# Mutating a minibinder against an M67 family peptidase

The target is an M67 family peptidase from a Candidatus Bathyarchaeota archaeon.

Target sequence: MTIVLKRSMVDEIAEHSLQEYPREACGIMAGERRGKTRIVKRVFKTRNRLTSPSRYEIDPEDQLKAFQEAEKMGLEVVGFYHSHPYWESSPSFIDRSLAFYKGYSYAIYSVVTRSLASYIWDGSTFVEEPVKII

Starting binder: MATPEELAEIARAAVRLLFEGPNEVAPEREFEVYVEIAIYQIKQLIKDRESRLEMPAYFAAELAKLPPEKRRRNAERMESVLEEFRRRLAQ

Co-folded model of the target and the binder:
Amino acid sequence: MTIVLKRSMVDEIAEHSLQEYPREACGIMAGERRGKTRIVKRVFKTRNRLTSPSRYEIDPEDQLKAFQEAEKMGLEVVGFYHSHPYWESSPSFIDRSLAFYKGYSYAIYSVVTRSLASYIWDGSTFVEEPVKII
Amino acid sequence: MATPEELAEIARAAVRLLFEGPNEVAPEREFEVYVEIAIYQIKQLIKDRESRLEMPAYFAAELAKLPPEKRRRNAERMESVLEEFRRRLAQ
Repeated sequence: MTIVLKRSMVDEIAEHSLQEYPREACGIMAGERRGKTRIVKRVFKTRNRLTSPSRYEIDPEDQLKAFQEAEKMGLEVVGFYHSHPYWESSPSFIDRSLAFYKGYSYAIYSVVTRSLASYIWDGSTFVEEPVKII
Repeated sequence: MATPEELAEIARAAVRLLFEGPNEVAPEREFEVYVEIAIYQIKQLIKDRESRLEMPAYFAAELAKLPPEKRRRNAERMESVLEEFRRRLAQ
């Protein structure tokens, strides 16, 4: 499993993360699936329902709008992202209101380390997947 | 065609989303938004219509595994979701 993003997409996520700092930013990634690879084509910023710097919850109306907009563009939702304002990009909490399925990438951007990591659900836990920036 | 294992996995994820976390106690309008999200996810994950028509049965089977107390307090919502899945996934 691999997720592919253009540098510009990583920059959009980073910028959103800085705009929301010290709160967690969150959003949705849409694009194309080619075998075990997910190619991101669009980032949808979503509201975080929480004000905490250590937790996030994607606004469900924003989530639905992103799904609908992706469909109109001929894209699929391929994953979700959120930011860590004060710690590394390893998972400490993933929004339990999201469905855990092997087909989605769960990306985390760390404001502190300025790095993006991505995780997949293997059926019982989240496992890191390669991120390819193009 | 999706395999029985894939259908069960997807059904289990939908039950988790709707009934095994914070969304179980969401207000009616908000819960309906999550049902819509589940429908979009199922349609993206199960491309063939024949497999999608099987999903209500797989969802019902996963609901039946929940504790009786949880099933009792959510009975109306569970029936409503099943009716919506039967109608929407046939399209």

Every structure here is computed rather than measured, and every verdict on binding is a prediction drawn from the modelled interface.

## 1. Y34R and Q41K

Once Y34R and Q41K are made, the binder is predicted to grip the target more tightly than the starting design, our first template. Y34 lies against target P60 and S97, whereas R34 forms a salt bridge with target E57, despite approaching the like-charged target R49. Further along helix 2, K41 keeps the glutamine's packing on target F67 and Y104, adds F100, and hydrogen-bonds to Q63. Lysine plausibly suits this spot because its carbon chain can rest on aromatic rings while its tip finds a polar partner. Either mutation could account for the gain, and both enter the template.

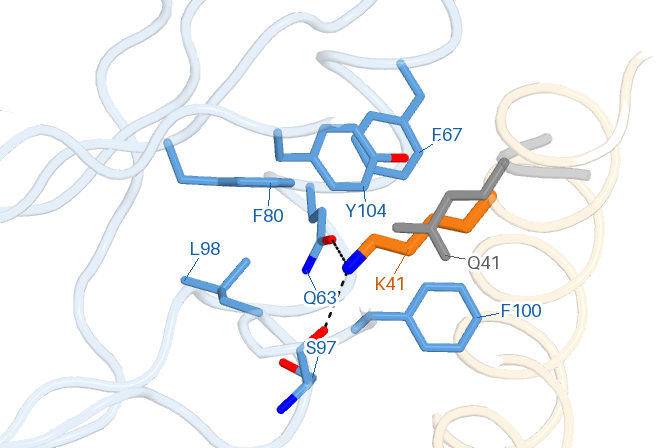
Q41K near target Q63, F67, F100 and Y104, with the old side chain in gray, the new one in orange and target residues in blue. These views use one predicted model apiece and draw its polar contacts as dashes; a bond that most other predictions lack is treated as absent in the text.

## 2. Y40R

Relative to the template, Y40R makes a better predicted binder. Y40, on helix 2, packs against target F67, E71 and V77. Arginine keeps F67, picks up L64 and makes a salt bridge with E71, so it probably serves both the hydrophobic patch and the acid beside it. The pose also shifts, costing binder Q44 its hydrogen bonds to the target. R40 is carried forward.

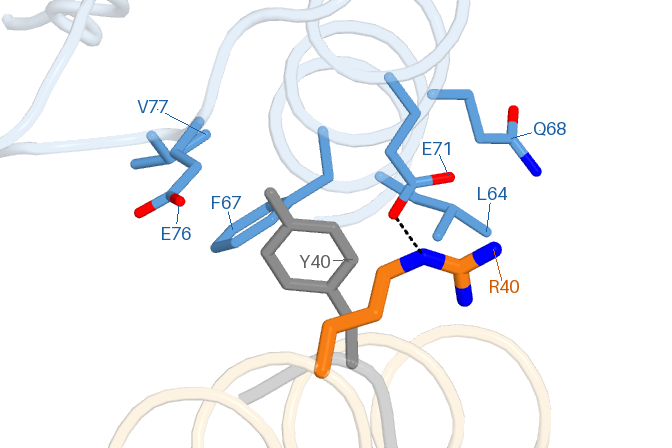
Y40R beside target L64, F67, E71 and V77.

## 3. F59L

I'd call F59L a predicted winner for binding. Neither side chain at this helix 3 position holds a steady target contact, so the effect is probably indirect. The binder resettles: its E9 pairs with target K102, and its A13 and K41 meet target Y101, while contacts with target L98 and F100 are lost. L59 joins the template.

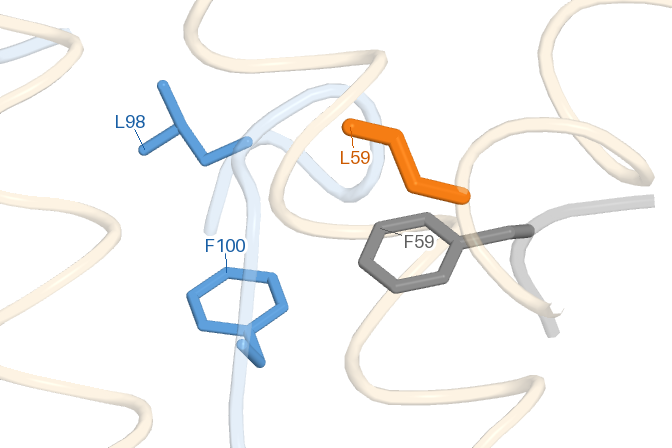
F59L with target L98 and F100.

## 4. L53E

With L53E, the binder is expected to hold the target about as tightly as before. This helix 3 position makes no lasting target contact as leucine or glutamate, which may be why the new charge matters little. The template keeps L53.

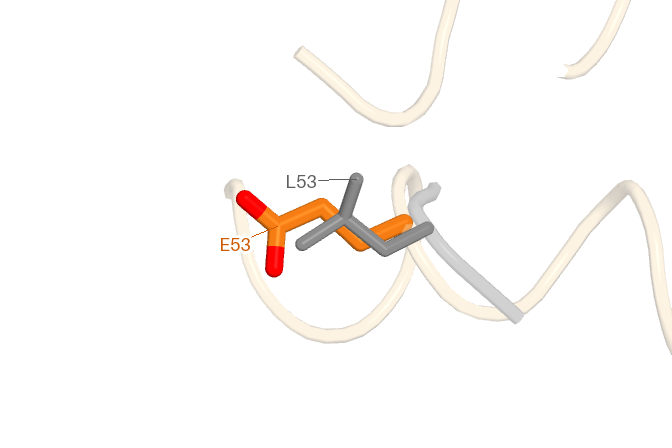
L53E, with no target residue close enough to draw.

## 5. E30W

Compared with the template, E30W gives a poorer predicted binder. E30, on helix 2, forms a salt bridge with target R49 and touches P60. Tryptophan packs on target R49, P60 and E61 but cannot pair charges, and the pose moves, separating binder E9 from target K102. The extra packing apparently does not repay these losses, so E30 stays.

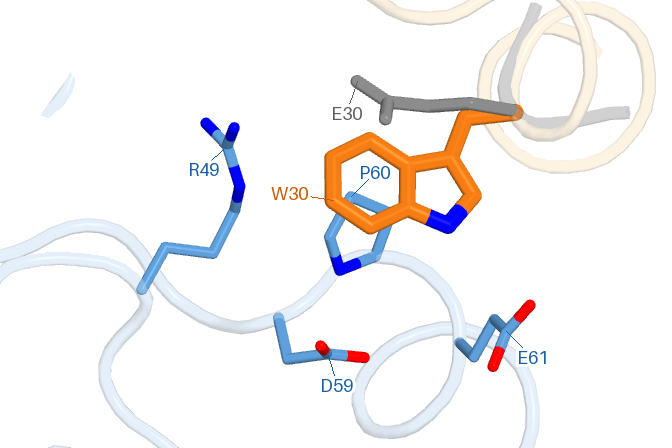
E30W against target R49, P60 and E61.

## 6. E6W

E6W counts as a predicted loss for binding. E6, on helix 1, only grazes target K102, and W6 finds no steady partner. In the altered pose, binder E9 loses target K102, and binder A13 and K41 leave target Y101. That rearrangement may explain more than the local contact does. The template is unchanged.

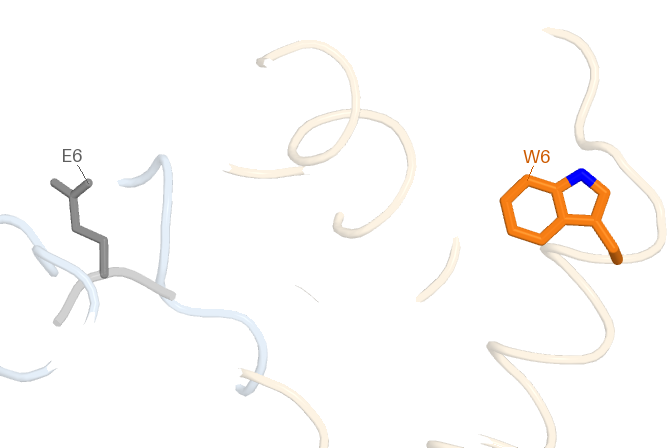
E6W with the old binder laid onto the new pose and no target residue near enough to draw.

## 7. R40Y and R49G

Once R40Y and R49G are made, the predicted grip is far looser, and the model cannot place the binder reliably. Restoring tyrosine removes the salt bridge to target E71. Binder R49 has no steady target contact, but glycine could destabilize helix 3, where it sits. The two effects cannot be separated, and neither mutation is kept.

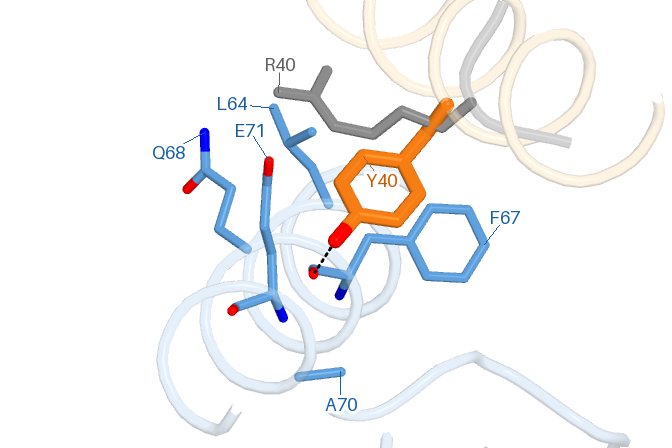
R40Y near target L64, F67 and E71.

## 8. R29Y

Relative to the template, R29Y makes a far poorer predicted binder. R29, on helix 2, forms a salt bridge with target E61, which neutral tyrosine cannot reproduce. No dependable pose emerges, suggesting that this charge pair helps position the helix. R29 stays.

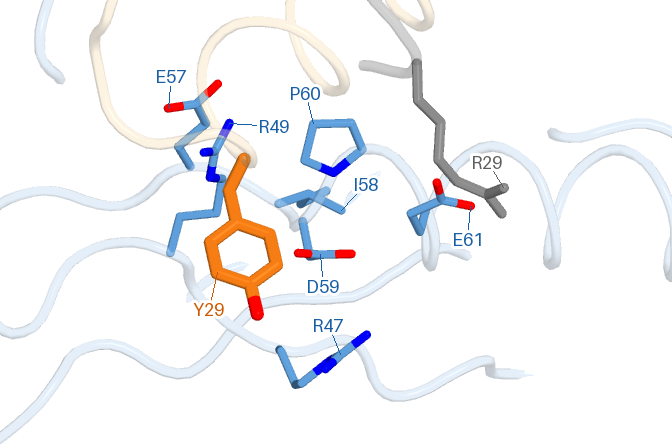
R29Y laid onto the earlier design's pose, near target R49, P60 and E61.

## 9. Q44F

I'd call Q44F neutral for predicted binding. Q44, late in helix 2, packs on target F67, E76 and V77 and hydrogen-bonds to Y104. F44 instead packs on target R33, E76, V78 and Y104, with a backbone hydrogen bond to R33. The exchange seems to break even, and the template retains glutamine.

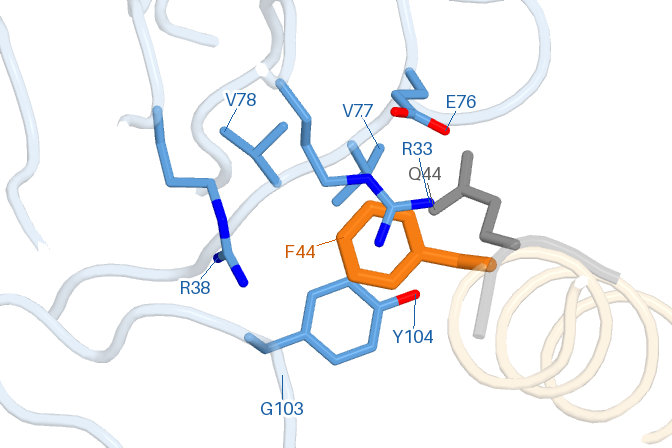
Q44F among target R33, E76, V77, V78 and Y104.

## 10. R29M

With R29M, the binder is expected to hold the target far more loosely, and its placement becomes uncertain. Methionine is long and flexible like arginine but offers target E61 no charge. Together with R29Y, this points to the salt bridge as what matters here. The mutation is dropped.

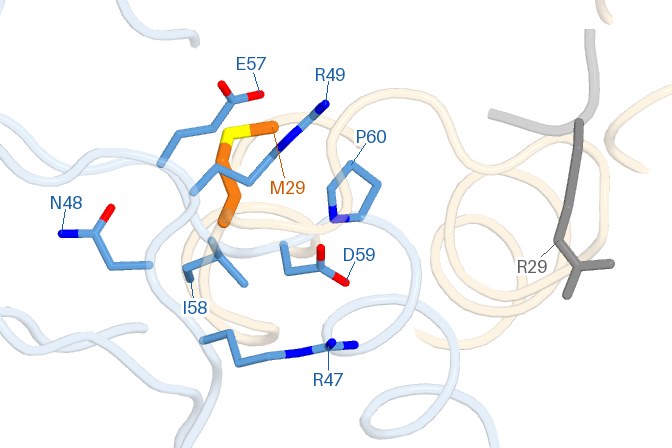
R29M laid onto the earlier design's pose, near target R49, E57 and P60.

## 11. E20G and V25G

Next to the template, E20G with V25G yields an equivalent predicted binder. Both positions lie in a binder loop and have no steady target contact before or after, so trimming them seems to cost the interface little. Neither is adopted.

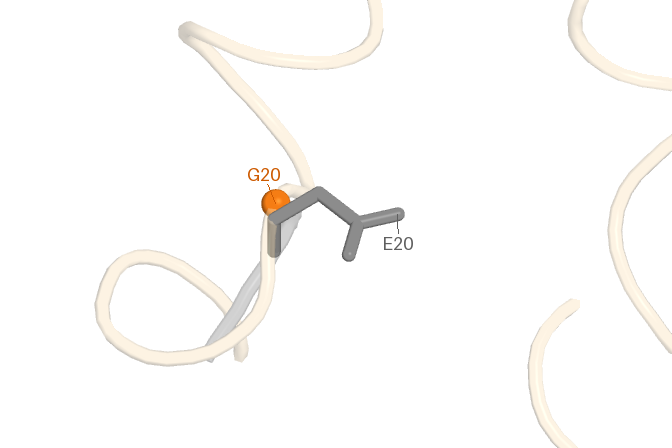
E20G, with no target residue within drawing range.

## 12. R40T

R40T is a heavy predicted loss for binding. Threonine still touches target F67 but gives up the packing on L64 and the salt bridge with E71, and binder Q44 slips off target E76. This position appears to need arginine's reach and charge, so R40 remains.

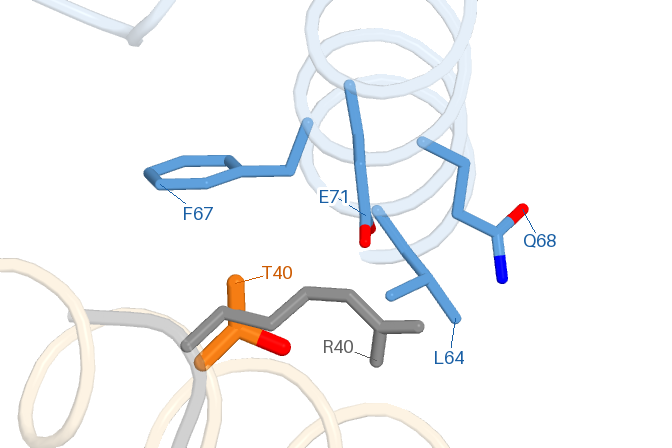
R40T with target L64, F67 and E71.

## 13. I10Y

Once I10Y is made, the predicted grip is about the same. Both side chains pack from helix 1 onto target Y101, and tyrosine adds a hydrogen bond to the backbone of target K102. The bond brings no evident gain, perhaps because it only replaces bonds to water. The template keeps I10.

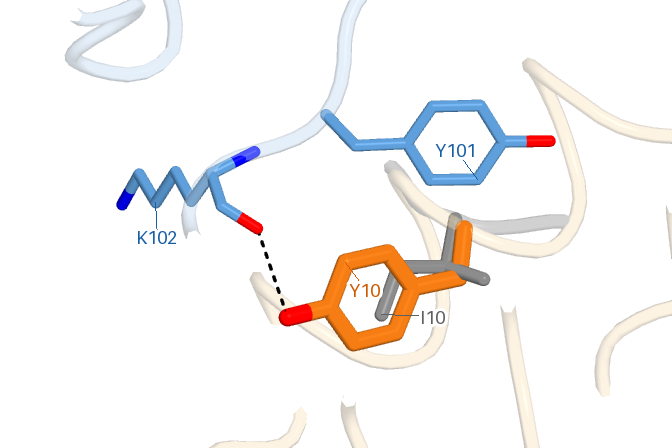
I10Y beside target Y101 and K102.

## 14. I37E

Relative to the template, I37E makes a far poorer predicted binder. I37 sits midway along helix 2, against target P60, Q63 and L64. With glutamate there is no trustworthy pose, probably because burying a charge on this largely nonpolar surface is costly. I37 stays.

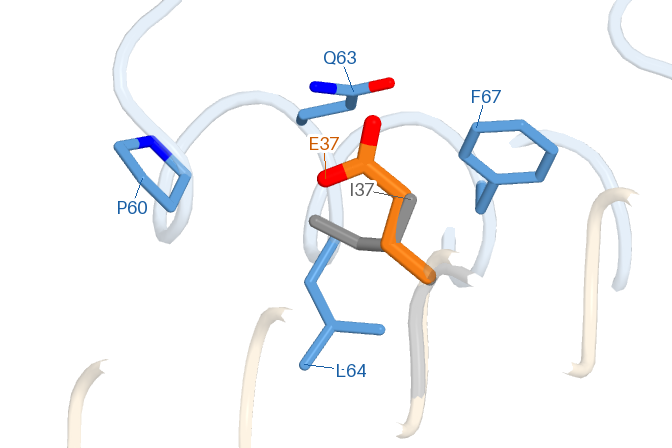
I37E laid onto the earlier design's pose, facing target P60, Q63, L64 and F67.

## 15. R34K and L45E

I'd call R34K with L45E a major predicted loser for binding, and the model settles on no reliable pose. Lysine keeps the charge with which R34 pairs to target E57, though with less reach. L45E puts an acid where leucine rests on target Y101, G103 and Y104. That is the harsher chemical change, but neither mutation is tested alone. Both are discarded.

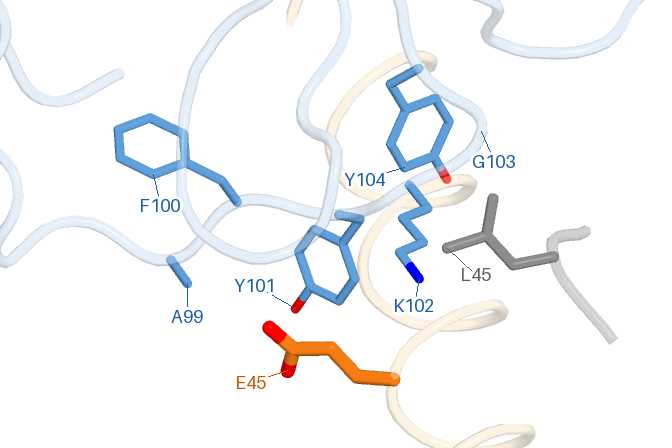
L45E laid onto the earlier design's pose, near target Y101, G103 and Y104.

## 16. V33I and R40Y

With V33I and R40Y, the binder is expected to grip far more loosely. On helix 2, I33 keeps valine's contacts with target P60, E61 and L64. Y40 packs on target F67 and V77 but loses L64 and the salt bridge to E71. Design 2 makes the tyrosine the likelier cause, although crowding by isoleucine cannot be excluded. The template stands.

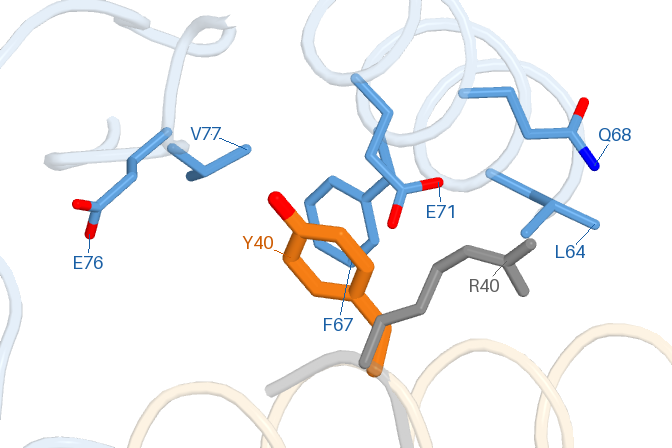
R40Y among target L64, F67, E71 and V77.

## 17. A14W and K47W

Compared with the template, A14W with K47W gives a far poorer predicted binder. Position 14, on helix 1, only brushes target Y101 with either residue. Loop residue K47 forms a salt bridge with target E76, whereas W47 has no steady partner. The lost charge pair may be responsible, or W14 may strain the binder's own packing. Neither is kept.

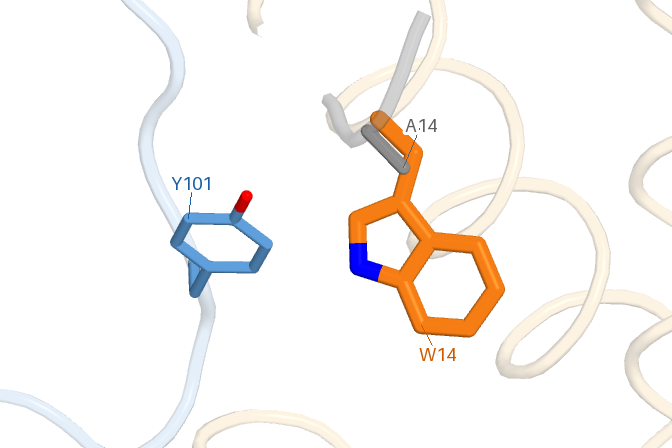
A14W next to target Y101.

## 18. N23K and K41R

N23K with K41R comes out as a predicted loser for binding. Loop residue N23 scarcely meets target E57, and K23 brings a positive charge near target R49. R41 keeps lysine's hydrogen bond to target Q63 and adds one to Y101, but no longer packs on Y104. Repulsion, lost packing or both could be the cause, and the template is unchanged.

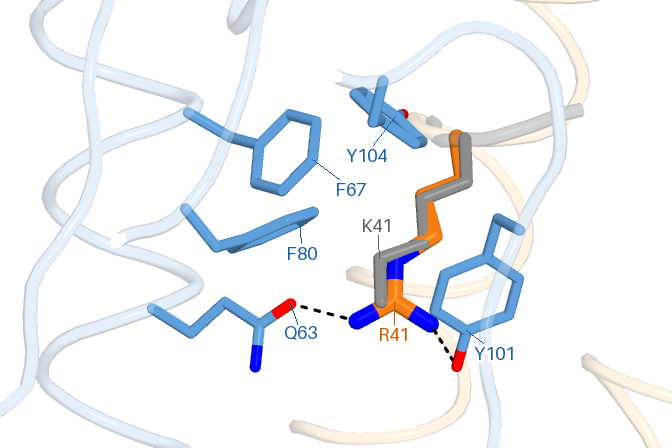
K41R with target Q63, F67, Y101 and Y104.

## The resulting binder

The best design is design 3, which carries Y34R, Y40R, Q41K and F59L. It is predicted to bind far better than the starting design, with a confidently modelled interface.

Final sequence: MATPEELAEIARAAVRLLFEGPNEVAPEREFEVRVEIAIRKIKQLIKDRESRLEMPAYLAAELAKLPPEKRRRNAERMESVLEEFRRRLAQ

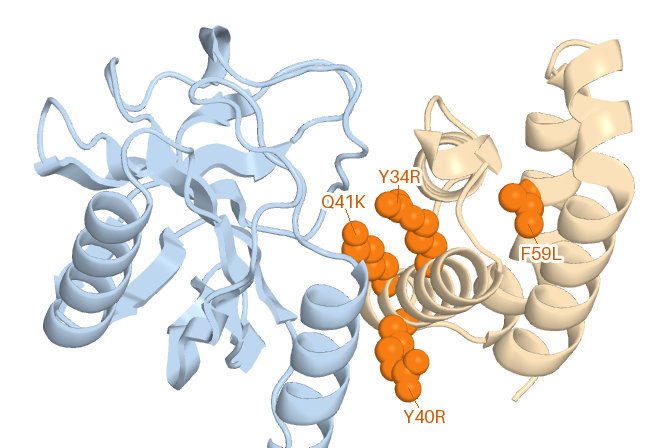
The final complex, with the target in pale blue, the binder in pale orange and side chains that differ from the start as orange spheres.

## What this target wants

The predictions favor a binder whose helix 2 lays a nonpolar strip along the target helix bearing P60, L64 and F67. Binder V33 and I37 supply that strip, while I10, A13 and L45 cover target Y101. Long, positive side chains suit positions 40 and 41: arginine at 40 spans target L64, F67 and E71, and lysine at 41 combines aromatic packing with a hydrogen bond to target Q63.

Around this core, the models favor matched charges. The best supported are binder R29 with target E61, R40 with target E71, and E30 with target R49. Binder R34, K47 and E9 also pair with target E57, E76 and K102 respectively, though their contributions are not isolated. Leucine is preferred to phenylalanine at binder position 59, apparently indirectly, and positions 10 and 44 tolerate aromatic residues without benefit.

The predictions argue against trading salt bridges for uncharged bulk, shortening residue 40, placing an acid at 37, or putting tryptophan at 6. More tentatively, they disfavor an acid at 45 and further positive charge near target R49.